Researcher: A lone tryptophan sits among the leucines, valines and basic residues of this mostly helical site, on an RNA polymerase sigma-70 region 2 domain-containing protein from Deinococcus.

The target sequence is: MSIVSHVELGADAPLDVHAALLHDMVASKGSDMTACIQTFHRLLFALAARYPFPDPEEAVYLALSDIRHCCPGWTSSRLPAKVWVLAVAKRRFDQVARVNPSDERC

The starting nanobody, numbered sequentially along the chain, is: EVQLVESGGGLVQPGGSLRLSCAASGGTSSILLVGWFRQAPGKEREFVAAIIDIVGFRAYADSVKGRFTISADNSKNTAYLQMNSLKPEDTAVYYCAKFDFDGKADWGQGTLVTVSS

Co-folded model of the target and the binder:
């Protein structure tokens, strides 16, 4: 039985796991919502907790969807991955908190 | 429209300190990401520091960690970059940027920092 050692290079390495995921997502390969959730969920739920969301999980899912969709813009921004992810998530959370979705019905 | 004005640049000896300011005026979003970037002659613009004021998150480029400190005064719509232990390699035009959450950035005109003996 072989043991796969996951390297904790983040403790001593300059490359962080958030940047690695965004690079993979920019290449449009191999990323799915599971990997995105595993990597960013703590950060996004911490931000969402500052909002009066009745369903913070839905808000976090929408932010994760925006991150996946918009990630090509991260490379050109030269922002650190966590900064960029927080900025994208903040935009989505502000939209959700300001807009009452039920009030947009005709 | 948001206008950004940087100030505080100048000539300083190695080991010296400067404090840059980035004052925002005009229309504003409720929550903003503010970043500092720099561009040395013949080089591409590089990230220096950023702050997201709602969560107090601060990030720094490795080359400036421990020497530079970003802060903000939300009541004045102003961000600051305290630069200590300056080195000749820090010589650049420093820009602040305010990132709209629609993916657009507003940039200041820049302030020159020269670190020289």
């Amino acid at each position: 039985m072989s043991i796969v050692s996951h390297v904790e290079l983040g403790a001593d390495a300059p490359l962080d796991v958030h940047a690695a995921l965004l690079h993979d997502m920019v290449a449009s390969k191999g990323s799915d919502m599971t990997a995105c959730i595993q990597t960013f969920h703590r950060l996004l739920f911490a931000l969402a907790a500052r909002y009066p969301f009745p369903d913070p999980e839905e808000a976090v899912y929408l932010a994760l969807s925006d991150i996946r969709h918009c990630c090509p813009g991260w490379t050109s921004s030269r922002l650190p991955a966590k900064v960029w992810v927080l900025a994208v998530a903040k935009r989505r959370f502000d939209q959700v908190a300001r807009v009452n979705p039920s009030d947009e019905r005709c | 429209e948001v206008q950004l004005v940087e100030s505080g640049g100048g000539l300083v000896q190695p080991g010296g300190s400067l404090r840059l300011s980035c004052a925002a005026s005009g229309g504003t979003s409720s929550i903003l990401l503010v970043g500092w970037f720099r561009q040395a002659p013949g080089k591409e613009r590089e990230f220096v520091a950023a702050i997201i004021d709602i969560v107090g998150f601060r990030a720094y480029a490795d080359s400036v960690k421990g020497r530079f400190t970003i802060s903000a005064d939300n009541s004045k719509n102003t961000a600051y970059l305290q630069m200590n232990s300056l080195k000749p390699e820090d010589t650049a035009v420093y820009y602040c940027a305010k990132f709209d959450f629609d993916g657009k950035a507003d940039w200041g005109q820049g302030t020159l920092v020269t670190v020289s003996s």

Modeller: All structures and binding effects here are computed predictions, not experimental findings. Each round substitutes residues in the binder and is compared with the parent, the best design so far.

Researcher: Round 1 is F99→D, in CDR3, where the phenylalanine rests on target L79. What happens?

Modeller: Predicted affinity falls, and no reliable pose emerges. A carboxylate is probably a poor neighbor for leucine, since it gives up water without gaining a polar partner.

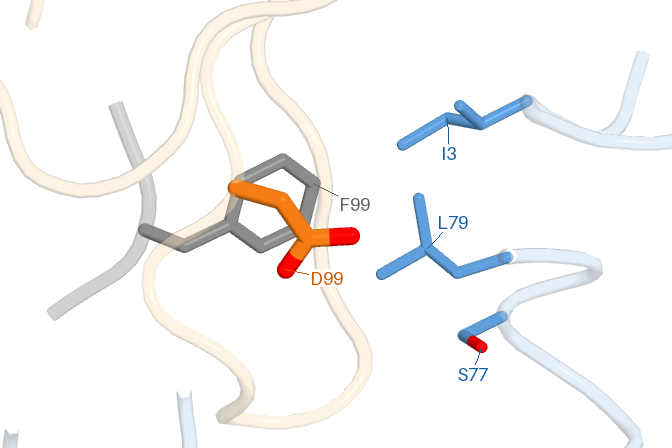
F99→D with target I3, S77 and L79; close-ups show the old side chain in gray, the new in orange and target residues in blue. Here and below, any dashes link polar atoms that lie close in one sampled model; the text counts only contacts that most of the models share.

Researcher: Round 2 tries L33→F in CDR1. The leucine lies against target A87.

Modeller: The calculation disfavors it and cannot place the binder with confidence. Facing alanine, the binder may sit too close to the helix to fit a rigid ring.

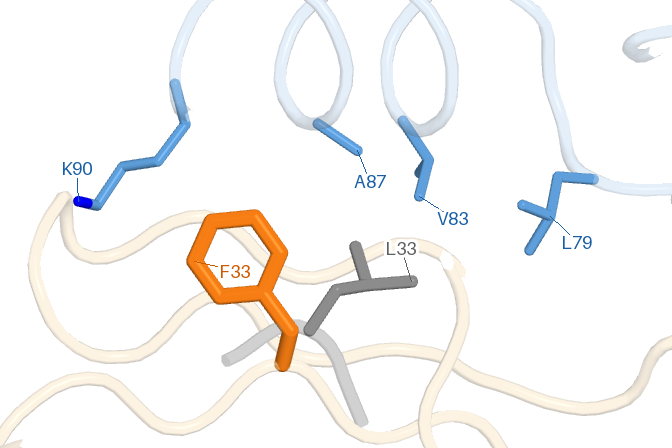
L33→F, laid onto the parent's pose, with target V83, A87 and K90.

Researcher: What about I31→R/F101→Y in round 3? I31 in CDR1 touches target K90, and F101 in CDR3 touches target R91.

Modeller: Predicted affinity drops, again without a dependable pose. Arginine could be repelled by those basic residues, but either substitution might be responsible.

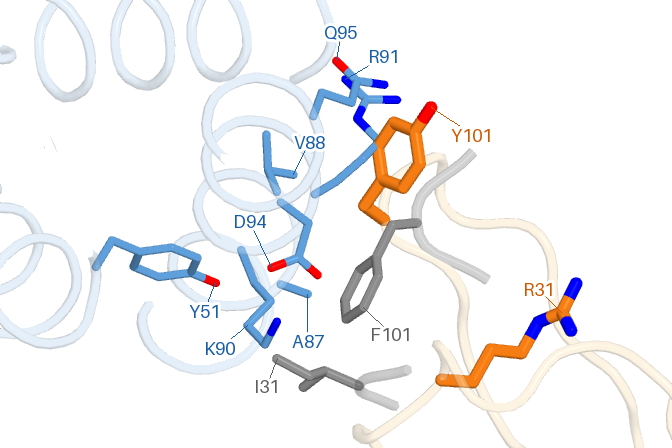
I31→R/F101→Y, laid onto the parent's pose, with target Y51, K90 and R91.

Researcher: Round 4 combines V55→I/F99→L. V55 in CDR2 meets target L47 and R50, while F99 sits on target L79.

Modeller: The pair is favored by the calculation and becomes the parent. The pose shifts: I55 reaches target A46, L99 only grazes target V83 and A87, and binder F101 gains the tryptophan, target W84. Longer reach at 55 and less bulk at 99 may improve the nonpolar fit, though their effects cannot be separated.

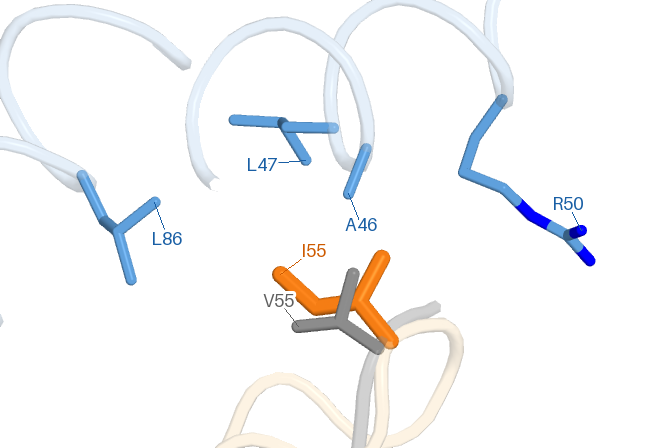
V55→I, with the old binder laid onto the new pose, beside target A46, L47 and R50.

Researcher: In round 5, A50→Y changes a CDR2 alanine that contacts target V83.

Modeller: Predicted affinity falls sharply, and no credible pose is found. Alanine already spans the gap to V83, so tyrosine probably holds the surfaces apart.

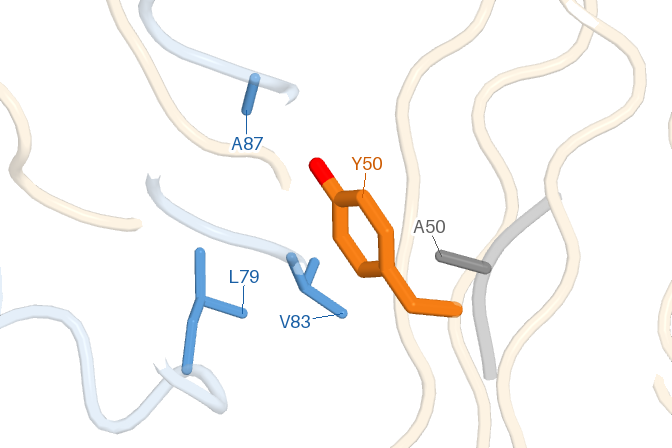
A50→Y with target L79, V83 and A87.

Researcher: Round 6 is F57→P, in CDR2. That ring covers target K82, V83 and L86.

Modeller: This is disfavored by the calculation. The binder moves, with P57 meeting target L47. Binder L32 and I52 gain contacts around target K90, but A50, I54 and I55 lose their packing on target V83, R50 and A46, respectively. Proline likely covers too little surface, and it also constrains the backbone.

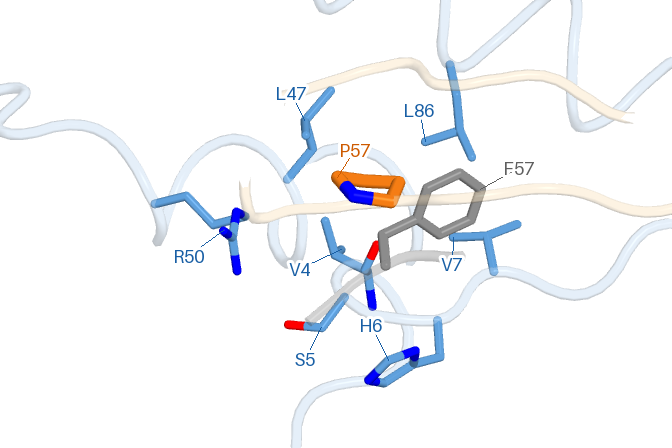
F57→P with target L47, R50 and L86.

Researcher: And L33→H/F57→S, in round 7? L33 now lies against target L86, A87 and K90, and F57 against target K82, V83 and L86.

Modeller: There is a large fall in predicted affinity, with no trustworthy pose. Making both flanks of target L86 more polar plausibly undoes hydrophobic packing, but neither substitution can be singled out.

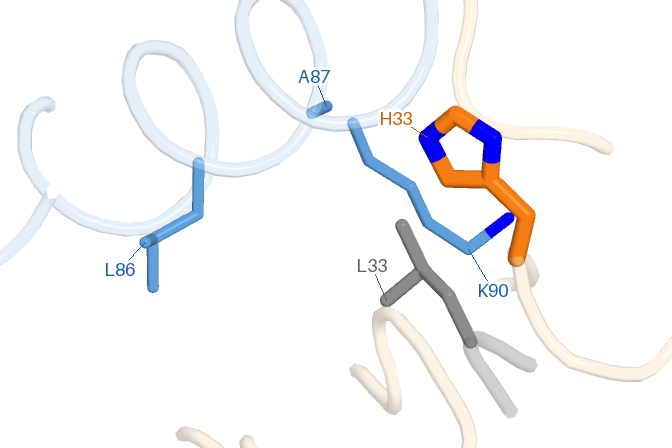
L33→H with target L86, A87 and K90.

Researcher: Round 8 tests G103→N, at a CDR3 position with no stable target contact.

Modeller: Predicted affinity rises, so N103 is carried forward. It makes no lasting contact either, although binder I31 picks up packing on target K90. Asparagine might restrict the loop helpfully, but the contacts offer no direct explanation.

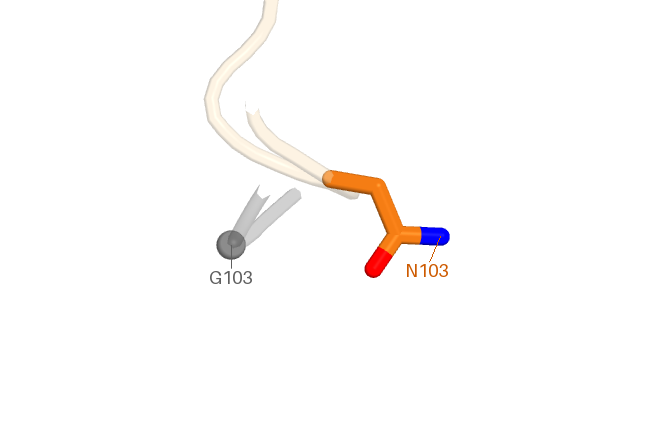
G103→N, with the old binder laid onto the new pose and no target residue near enough to draw.

Researcher: Round 9 changes its neighbor, D102→G. The aspartate also lacks a steady partner on the target.

Modeller: The calculation favors it, and G102 joins the parent. Glycine adds no persistent contact, so the cause is unclear. It may let the loop turn more easily.

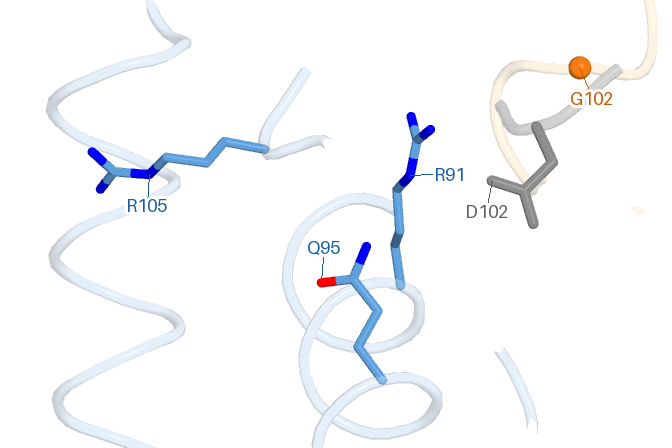
D102→G with target R91, Q95 and R105.

Researcher: Round 10 is I31→V/D100→N. I31 now packs against target L47, R50 and Y51, with a backbone hydrogen bond to target K90. D100 in CDR3 just brushes target R91.

Modeller: Predicted affinity goes down. V31 keeps the hydrogen bond and packs on target Y51 and K90, but loses L47 and R50. N100 skims target K90, R91 and D94, and binder S29 gains a hydrogen bond to D94. Shorter reach at 31 or lost negative charge near basic residues could each explain the decline.

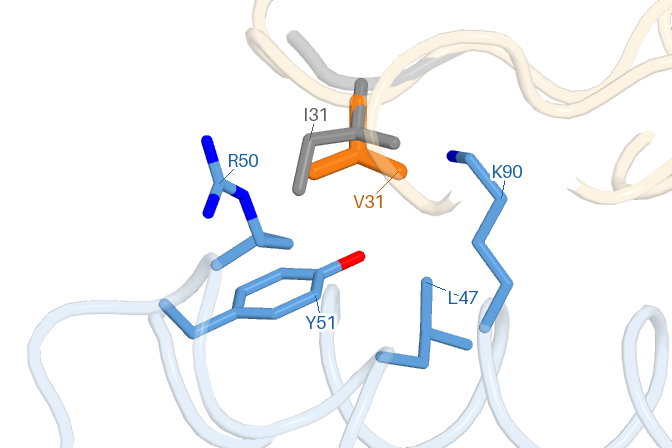
I31→V with target L47, R50, Y51 and K90.

Researcher: How does I54→V fare in round 11? This CDR2 isoleucine packs on target R50 and makes a backbone hydrogen bond to it.

Modeller: Predicted affinity is essentially unchanged, and the parent stays. Valine keeps both interactions, suggesting the extra carbon adds little.

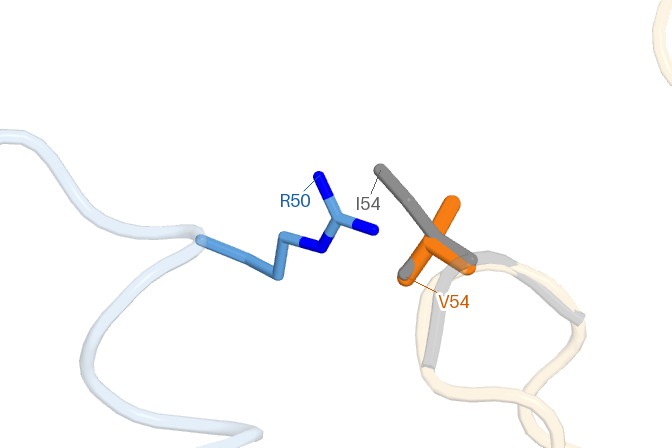
I54→V with target R50.

Researcher: Round 12 applies A50→Y to the current parent, where the alanine still touches target V83.

Modeller: It is strongly disfavored by the calculation, once more with no reliable pose. The CDR3 changes apparently make no extra room here.

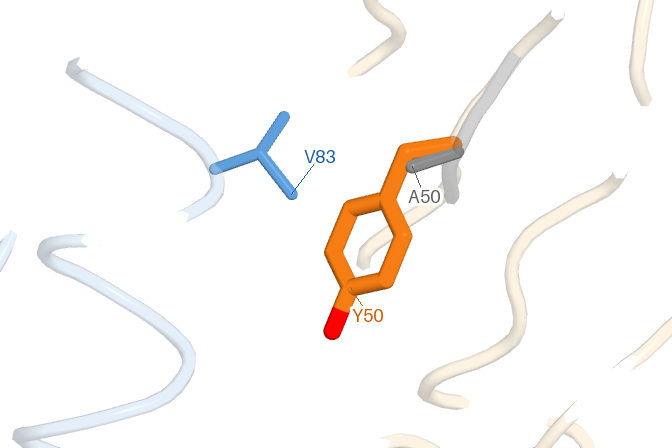
A50→Y, laid onto the parent's pose, with target V83.

Researcher: Round 13 is I54→L, at the residue that both packs against and hydrogen-bonds to target R50.

Modeller: The calculation shows no clear preference, so I54 remains. Leucine loses the packing but retains the backbone bond, and binder F101 gains a backbone hydrogen bond to target R91. The bond shared by all three residues at 54 may matter more than their shape.

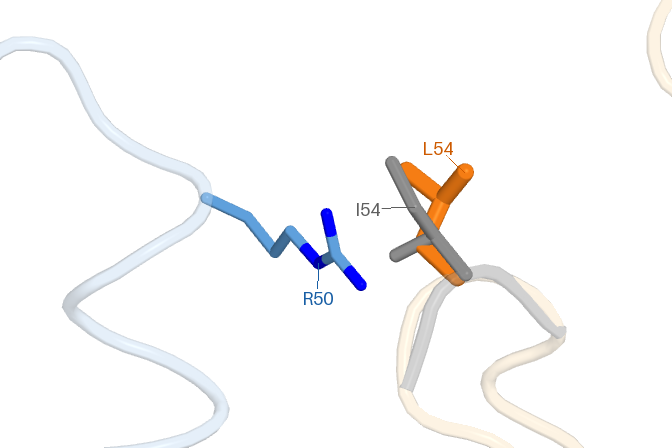
I54→L with target R50.

Researcher: In round 14, F101→L replaces the ring lying across target W84, A87, V88 and R91.

Modeller: Predicted affinity holds about level, and the parent is retained. The pose shifts, L101 only grazes target R91, and binder D100 forms a salt bridge with target K90. That charge pair may offset the lost packing.

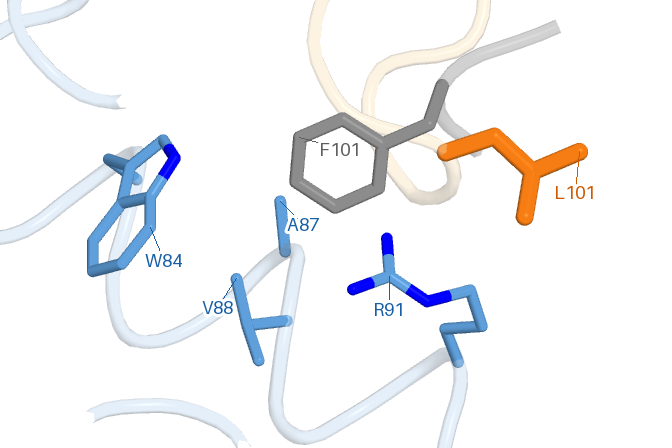
F101→L with target W84, A87, V88 and R91.

Researcher: Round 15 tries I52→V in CDR2, where the isoleucine presses on target L86.

Modeller: It is neither favored nor disfavored, and is not kept. V52 touches target L47 and L86 only lightly. Perhaps binder L33 and F57 already cover L86 well enough.

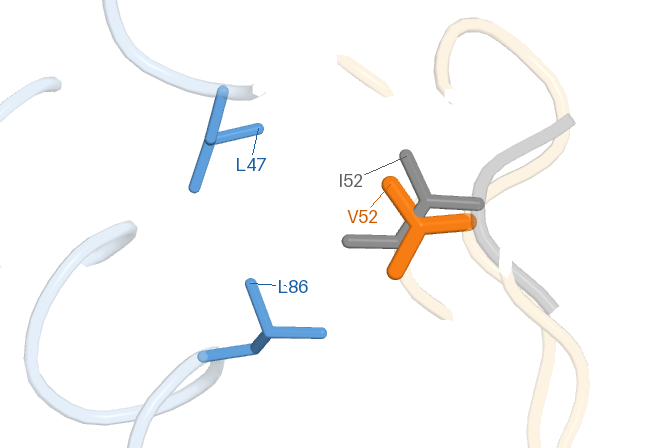
I52→V with target L47 and L86.

Researcher: Round 16 pairs F57→Y/F101→G. F57 covers target K82, V83 and L86, and F101 covers target W84, A87, V88 and R91.

Modeller: Predicted affinity hardly moves, so the parent stands. Y57 keeps all three partners, while G101 barely reaches its four. Binder T28 gains a hydrogen bond to the backbone of target V99, and binder S29 gains one to target D94. The conserved ring at 57 and these new bonds may cushion the loss at 101.

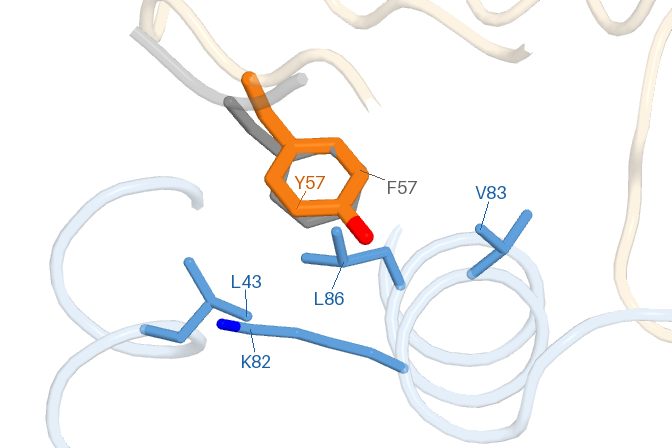
F57→Y with target L43, K82, V83 and L86.

Researcher: Which design is best overall?

Modeller: The one from round 9, carrying V55→I/F99→L/D102→G/G103→N. Its predicted affinity is far above that of the start, and its modelled interface is moderately confident.

Its sequence is: EVQLVESGGGLVQPGGSLRLSCAASGGTSSILLVGWFRQAPGKEREFVAAIIDIIGFRAYADSVKGRFTISADNSKNTAYLQMNSLKPEDTAVYYCAKLDFGNKADWGQGTLVTVSS

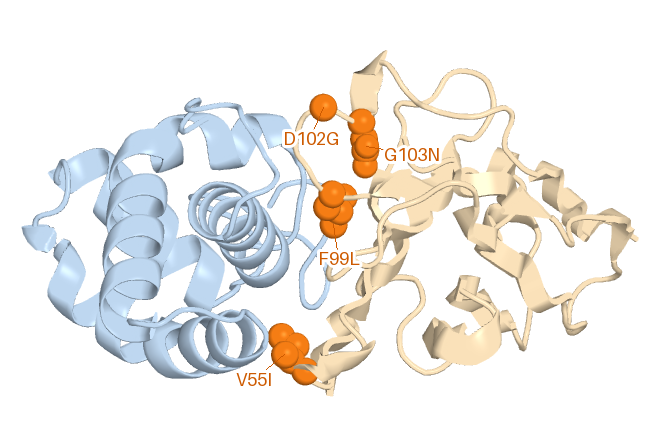
The final complex, with the target in pale blue, the binder in pale orange and side chains that differ from the start as orange spheres.

Researcher: What does this target want from a binder?

Modeller: The predictions favor close nonpolar packing around target V83, L86 and A87. That means a small residue at binder position 50, leucine at 33 and an aromatic ring at 57. Binder I31 and I55 cover target L47 and R50, though both positions were changed only alongside other substitutions. In the framework, F37 and F47 cover target L79, P80 and V83, and E44 forms a salt bridge with target R78, but none of these was varied.

The calculation accepts valine at 52 and valine or leucine at 54, where the backbone bond to target R50 persists. Despite its broad contacts, the ring at 101 appears replaceable. Elsewhere in CDR3, the predictions favor G102 and N103, which have no steady target contact, and L99 together with I55.

They argue against tyrosine at 50, phenylalanine at 33, proline at 57 and aspartate at 99. Less certainly, since the evidence comes from pairs, they also discourage polar replacements at 33 and 57, arginine or valine at 31, and removing the charge at 100.